Designing a nanobody against a DUF4440 protein

The target is a DUF4440 domain-containing protein from Erythrobacteraceae. Its site is a largely hydrophobic surface of strands and helices, bordered by a loop.

Target sequence: MDRAAYEDYVAAFNGRDYDRLGSYYADDVEFILNPAAGLVFHGRQAILDLYIPFHQAVEERVDIVKFADGGDCIFAEVNATFKPRPGKNQSVIELPHGKVLKVNTFAIYDLDSDGRFNRIRACSYSRHYEDAE

Starting nanobody: EVQLQESGGGLVQAGGSLRLSCAASGSLLYIIAMGWYRQAPGKQREVVAVIDNGGSTNYVDSVKGRFTISRDNAKNTVYLQMNSLKPEDTAVYYCNVFSLPLLGEGEWGKGTLVTVSS

Here is the predicted structure of the unmutated complex.
């Protein structure tokens, strides 16, 4: 998968195009957020079920910092920015007033023979709060 | 910061039962899962059970059929019902909560000691 395809995947995520986002996943994809904590999600729909309700309450934007094509895998470093949507802050998430959360994440995406993600391993490297402007 | 308060541990004979509770408080982001973990003397902390937002559960094999994880979302509380306890279940039990922005919060709490005598 080249950089342009990964940029399209991230654009689908940022644009909340879940049909296009889902087309990048194998049916039986594993999404591994924290294996030591047992935080592993199985299947395309399980990934979408994490994000669909979350993005109704939280604005999230992912920016690519680094990308490497490993042939049968992809390595990416991304920055994710999280901000409560207006009117949702107090019912769903609490952030320090006037702040956004930024998370730097490393991820490995393994590809199946059809070029779809069949395993995603992600690890947060750092996080911090910034003023919302 | 998320704060975690485990309770319900104690001394019980083999074959007995205990119910653990864990309340989460503080700055809670969107929670996608809650879990119970344990650390026996001289061992690393291991996952015992996890429950996600959809109610799907996962257990370590050694506790399947004996332990049941459940949650009360209104109270941000997770429970572990432990039945048919064995001496091998002796450990300090910890809870944790996970969100999409933050996967696990802060430092682990003090936990609650479960001792199972033969």
């Amino acid at each position: 998968m080249d950089r342009a395809a990964y940029e399209d995947y991230v654009a689908a995520f940022n644009g909340r195009d879940y049909d296009r986002l889902g087309s990048y996943y194998a049916d039986d994809v594993e999404f591994i957020l924290n294996p030591a904590a047992g935080l592993v999600f199985h299947g395309r729909q399980a990934i979408l079920d994490l994000y669909i309700p979350f993005h109704q309450a939280v604005e999230e934007r992912v920016d690519i910092v680094k990308f490497a094509d490993g042939g049968d895998c992809i390595f990416a470093e991304v920055n994710a920015t999280f901000k409560p949507r207006p009117g949702k802050n107090q019912s769903v998430i609490e952030l320090p007033h006037g702040k956004v959360l930024k998370v730097n994440t490393f991820a490995i995406y393994d590809l199946d023979s059809d070029g779809r993600f069949n395993r995603i391993r992600a690890c947060s490297y750092s996080r911090h709060y910034e003023d919302a402007e | 910061e998320v704060q975690l308060q485990e309770s319900g541990g104690g001394l019980v004979q083999a074959g007995g039962s205990l119910r653990l509770s864990c309340a989460a408080s503080g700055s809670l982001l969107y929670i996608i899962a809650m879990g119970w973990y344990r650390q026996a003397p001289g061992k690393q902390r291991e996952v015992v059970a996890v429950i996600d937002n959809g109610g799907s559960t996962n257990y370590v094999d050694s506790v399947k059929g004996r332990f049941t994880i459940s949650r009360d979302n209104a109270k941000n509380t997770v429970y572990l019902q432990m039945n048919s306890l064995k001496p091998e279940d002796t450990a300090v039990y910890y809870c944790n909560v996970f969100s999409l922005p933050l996967l696990g919060e802060g430092e682990w709490g003090k936990g609650t000691l479960v001792t199972v005598s033969s």

All structures and outcomes here come from comparing computed models, and none is measured. Numbering is sequential along each chain, with no antibody scheme. Replacements are always in the binder, and each variant is compared with the parent sequence, the best design so far.

1. Binder Y30 rests on target F54 and V92, binder L103 meets target L33, and binder G106 has no steady partner. How does Y30T/L103Q/G106Q stack up against the parent sequence? Predicted binding is roughly level, so the parent stays. T30 keeps target F54, while Q103 moves to target T105, A122 and C123, perhaps offsetting the lost packing.

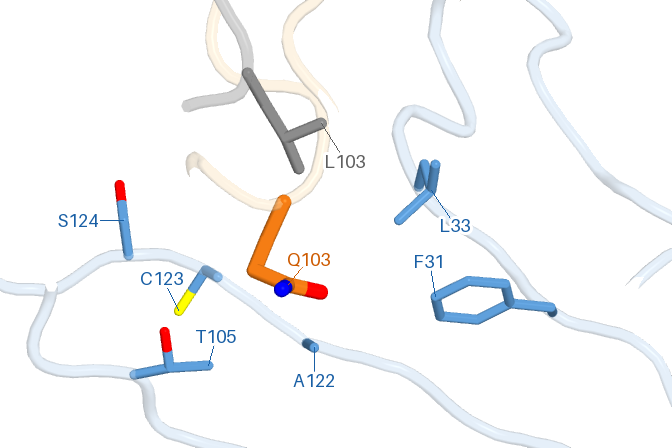
L103Q near target L33, T105 and A122, with the old side chain overlaid in gray, the new in orange and the target in blue. Throughout, dashed lines are the polar contacts of just the one model drawn; the text counts only contacts that most of the models share.

2. In CDR1, I32 lies against target F41 and L50. Is I32F bad news for binding? Yes, predicted binding suffers. The ring keeps both partners and adds target L39, so contacts alone do not explain the loss. It may be too bulky to fit comfortably.

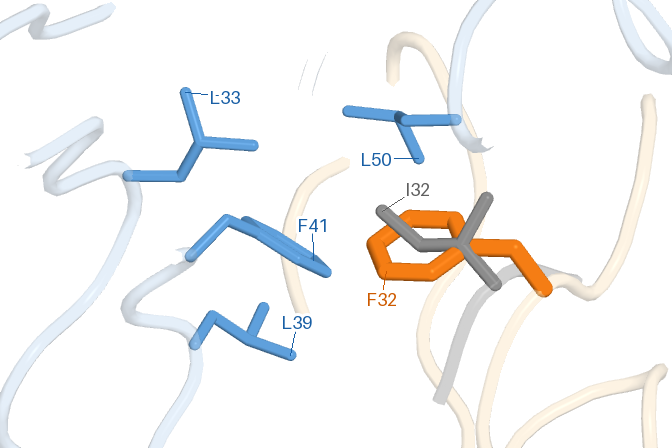
I32F beside target L33, L39, F41 and L50.

3. In CDR3, L103 touches target L33. Is a colleague right to suspect that L103H binds more poorly? No, modelled binding is comparable, and the parent stays. The binder shifts, placing histidine against target A80, F82 and V103, with hydrogen bonds to target T105 and S124. Packing lost elsewhere may cancel these gains.

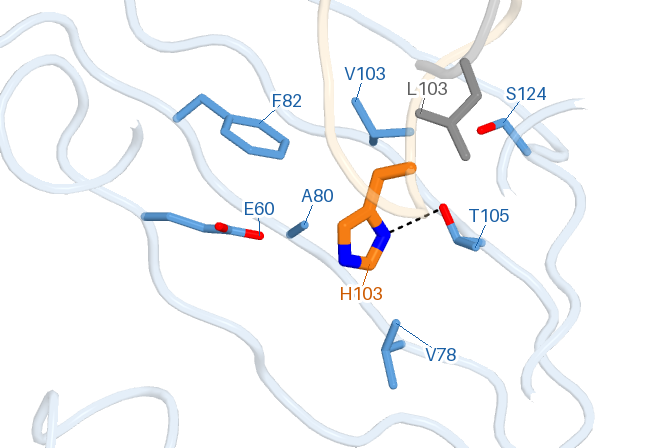
L103H among target A80, F82, V103, T105 and S124.

4. Binder Y30 contacts target F54 and V92, binder V50 target G38, and binder L100 target Y51 and F54. Does Y30K/V50M/L100A disrupt association? Yes, severely, in the prediction. No reliable pose emerges to inspect, though removing both hydrophobic partners of target F54 is a plausible cause.

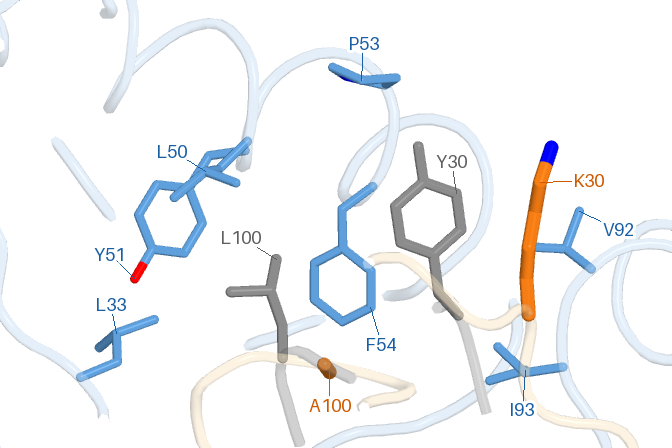
Y30K/L100A laid onto the earlier pose, near target Y51, F54 and V92.

5. In CDR2, S56 has no steady partner, while F98 in CDR3 sits on target A37 and L39. Is S56E/F98Y affinity-enhancing, affinity-reducing or neutral? It is predicted to enhance affinity and becomes the parent sequence. Y98 keeps the same partners and E56 finds none. New packing by binder L100 on target L50 and binder L103 on target A122 may help, but neither replacement can be credited alone.

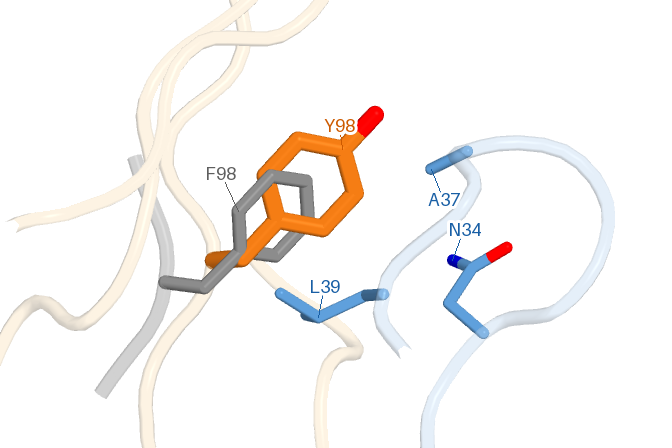
F98Y beside target N34, A37 and L39.

6. Binder L100 covers target L50, Y51 and F54, and binder L102 meets target V103 and R127. How does L100V/L102I compare with the parent sequence? It falls far behind in predicted binding. Both new residues leave those partners for target F82. Branching nearer the backbone may reshape CDR3, suggesting that hydrophobicity alone is insufficient.

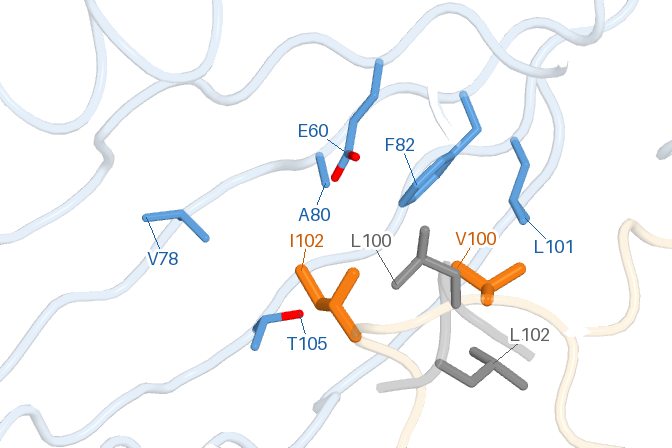
L100V/L102I near target A80, F82 and L101.

7. Binder Y30 touches target F54 and V92, binder V50 target A37, and binder L103 target L33, T105, A122 and C123. Is Y30F/V50P/L103M bad news? Yes, computed binding weakens. M103 adds target F31, but F30 loses a backbone hydrogen bond to target V92, and P50 only grazes target A37. Proline may also distort its strand.

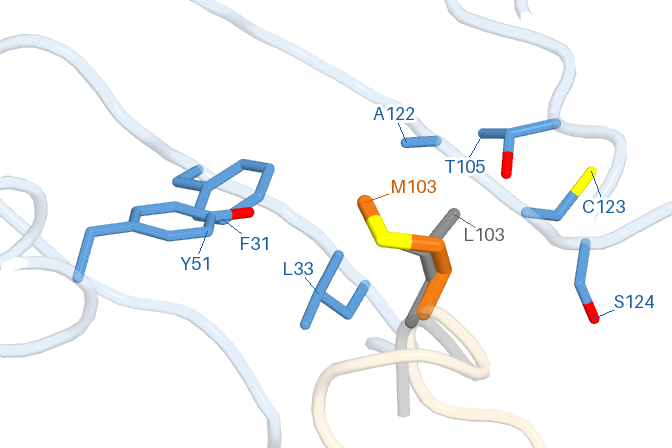
L103M among target F31, L33, T105, A122 and C123.

8. Binder L28 forms a backbone hydrogen bond with target E94, while binder D52 and G54 lack steady contacts. Is it true that L28G/D52N/G54S binds more poorly? No, it is predicted to bind more strongly and becomes the parent sequence. G28 bonds to target Q90, and N52 bonds to the backbone of target V40 while resting on target F41. Binder S27 and Y30 gain hydrogen bonds to target E94 and L50. Glycine may let CDR1 settle, and asparagine offers a donor that aspartate lacks, but their shares are unresolved.

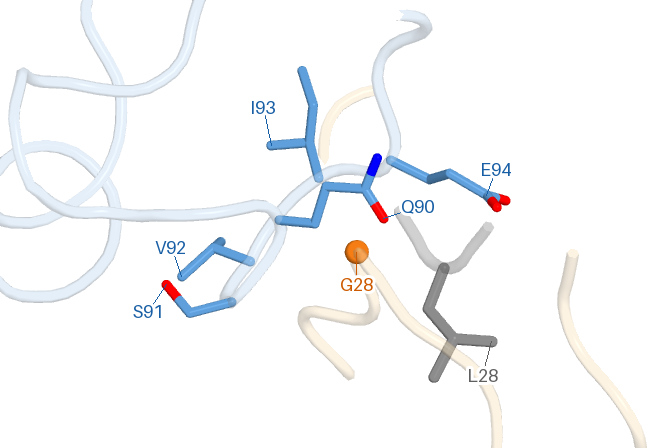
L28G beside the target loop from Q90 to E94.

9. Binder Y30 now bonds to the backbone of target L50, binder E56 to target H42, and binder Y98 to target N34. Does Y30R/E56S/Y98F disrupt association? Yes, modelled association weakens. The pose shifts and these bonds disappear, with R30 only skimming the area around target F54. Serine is probably too short, and phenylalanine lacks the hydroxyl, so each replacement could contribute.

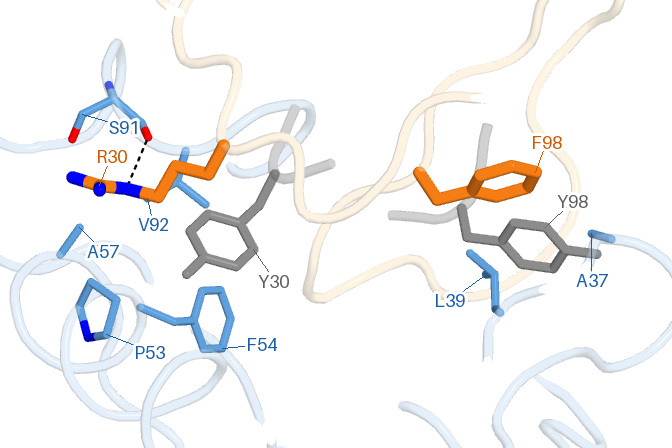
Y30R/Y98F near target A37, L39, P53, F54 and V92.

10. Binder G28 and N58 bond to the target backbone at Q90 and A37, while binder Y98 engages target L33, N34 and L39. How would you classify G28Q/N58Y/Y98H? It is strongly affinity-reducing in the prediction. Q28 merely brushes the target loop, Y58 keeps only target G38, and H98 only target L39. Losing hydrogen bonds across the CDRs probably matters.

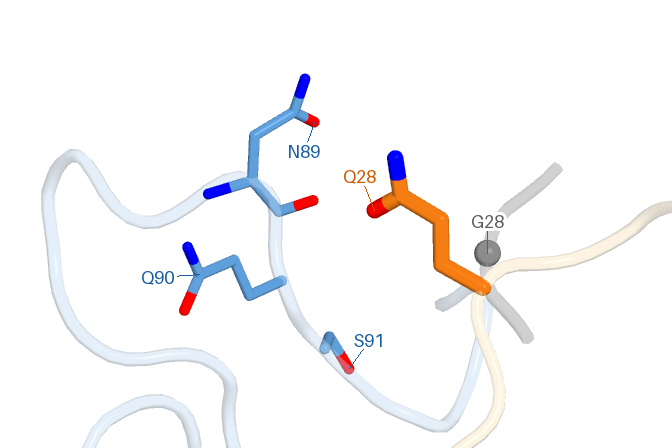
G28Q beside target N89, Q90 and S91.

11. Binder E56 lies against target H42 and bonds to its backbone and side chain. Where does E56D stand against the parent sequence? It is behind in predicted binding. Aspartate makes only glancing contact with target V40 and H42. Since the charge is unchanged, glutamate's extra reach seems to be what counts.

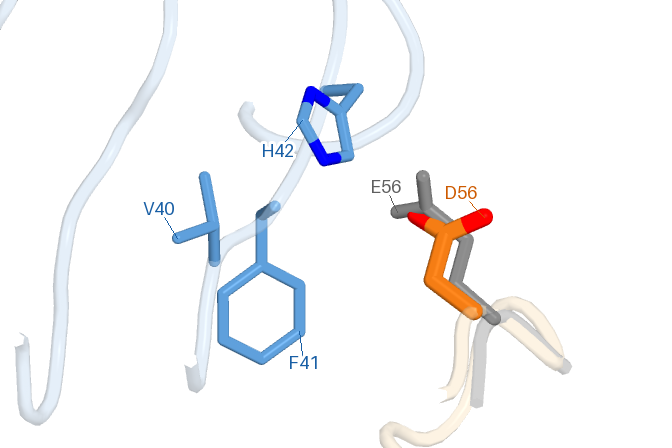
E56D beside target V40, F41 and H42.

12. Binder P101 rests on target F82, while binder L103 touches target F31 and A122 and bonds through its backbone to target S124. Does P101A/L103I spell trouble? Yes, predicted binding suffers greatly. The target F82 and S124 contacts survive, but the pose shifts, I103 trades target F31 for L33, and CDR1 loses hydrogen bonds. Proline's rigidity or leucine's shape may keep the binder aligned.

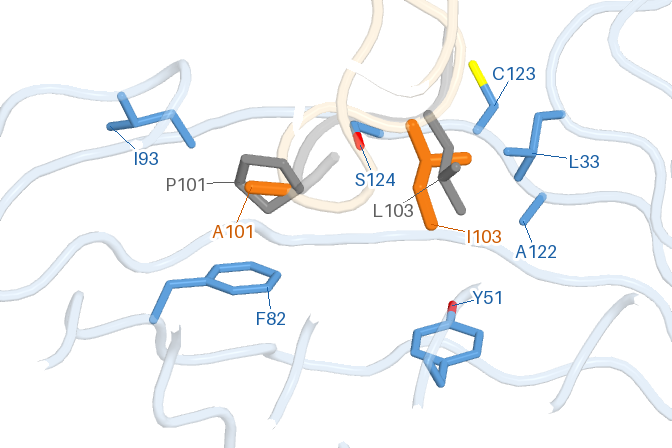
P101A/L103I near target L33, F82, A122 and S124.

13. In CDR2, N53 just brushes target F41 and L50. Would a colleague be right to expect poorer binding from N53S? No, computed binding is stronger, and this becomes the parent sequence. Serine makes the same faint contacts, while binder Y30 gains packing on target L50 and binder I32 loses target F41. A smaller residue may ease the fit, but the contacts give no clear explanation.

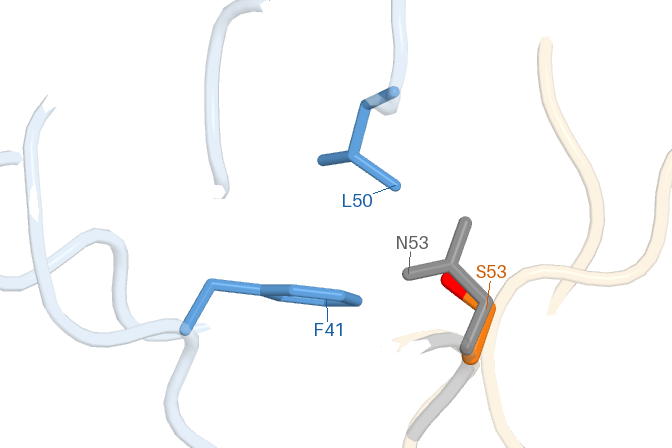
N53S beside target F41 and L50.

14. Binder L103 still engages target F31, A122 and S124. Does L103R disrupt association? Yes, predicted association drops sharply. Arginine makes only faint contacts, and the backbone bonds to target S124 vanish. A long, charged side chain probably suits this mostly nonpolar patch less well than the glutamine and histidine tolerated in the starting design.

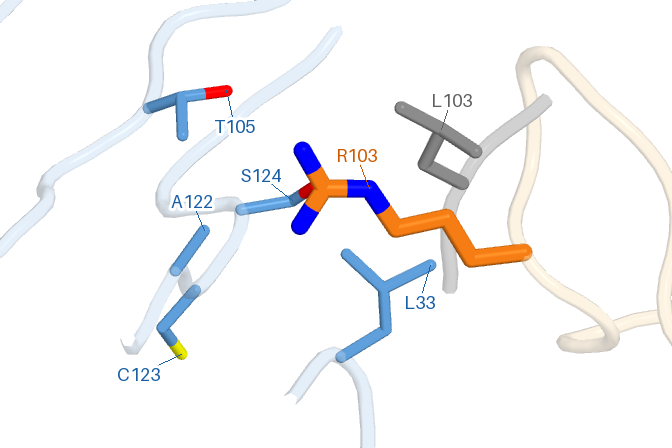
L103R near target L33, T105, A122, C123 and S124.

15. Binder I51 grazes target L39, and binder E56 holds target H42. Does I51Y/E56Y enhance affinity, reduce it or leave it alone? It greatly reduces predicted affinity. Binder Y51 has no steady partner, and Y56 lies on target G38, giving up the H42 bonds. That loss probably contributes, and the bulk at binder position 51 may also disturb CDR2.

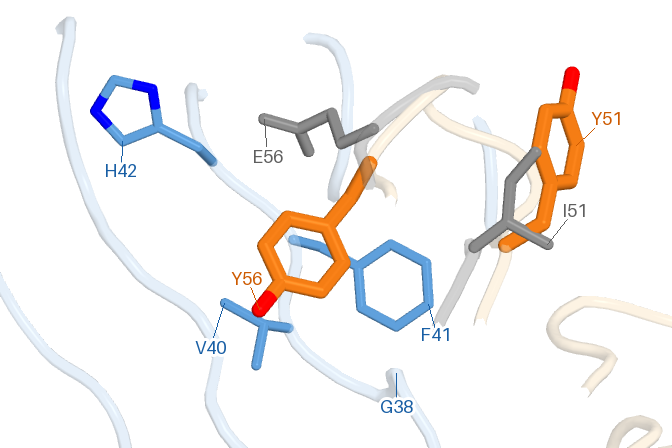
I51Y/E56Y near target G38, V40, F41 and H42.

16. Binder Y98 engages target L33, N34 and L39, binder L103 meets target F31, A122 and S124, and binder G104 skims target L33 and C123. How does Y98G/L103Q/G104N stack up? It trails the parent sequence in predicted binding. G98 and N104 hardly reach the target, while Q103 touches target L33 and bonds to target S124. Lost aromatic packing is one likely cost, though it is not isolated here.

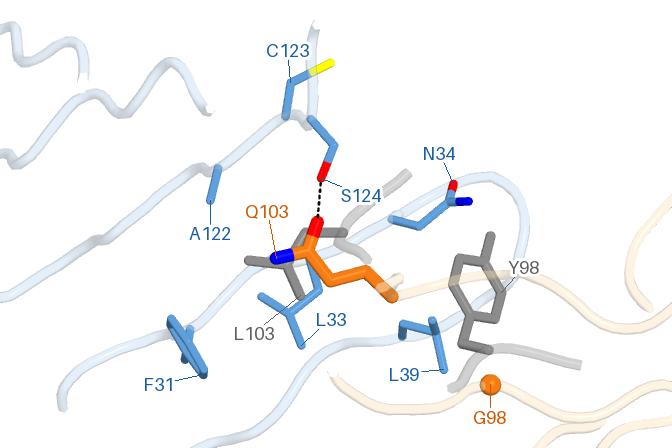
Y98G/L103Q among target F31, L33, N34, L39 and S124.

The best design carries L28G/D52N/N53S/G54S/S56E/F98Y. It is predicted to bind far better than the start, with a confidently modelled interface.

Final sequence: EVQLQESGGGLVQAGGSLRLSCAASGSGLYIIAMGWYRQAPGKQREVVAVINSSGETNYVDSVKGRFTISRDNAKNTVYLQMNSLKPEDTAVYYCNVYSLPLLGEGEWGKGTLVTVSS

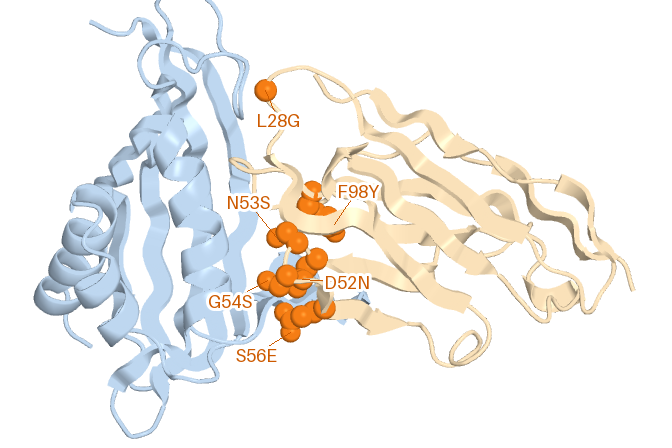
The final complex, with the target in pale blue, the binder in pale orange and side chains that differ from the start as orange spheres.

The predictions favor a hydrophobic center with well-matched shapes. Binder Y30 and L100 cover the target helix around F54, binder I32 meets target L33 and L50, and binder Y98 lies on target L33 and L39 while bonding to target N34. Further along CDR3, P101 rests on target F82, L102 on target V103 and R127, and L103 on target F31 and A122, with its backbone bonded to target S124.

Around this center, the models favor hydrogen bonds from binder S27 and G28 to the target loop, and from binder N52, E56 and N58 to target V40, H42 and A37, respectively. Single replacements support serine at binder position 53 and argue against phenylalanine at 32, the shorter acid at 56 and arginine at 103. Combined replacements suggest, less directly, avoiding positive charge at 30, proline at 50, loss of tyrosine at 98, and reshaping positions 100 to 102.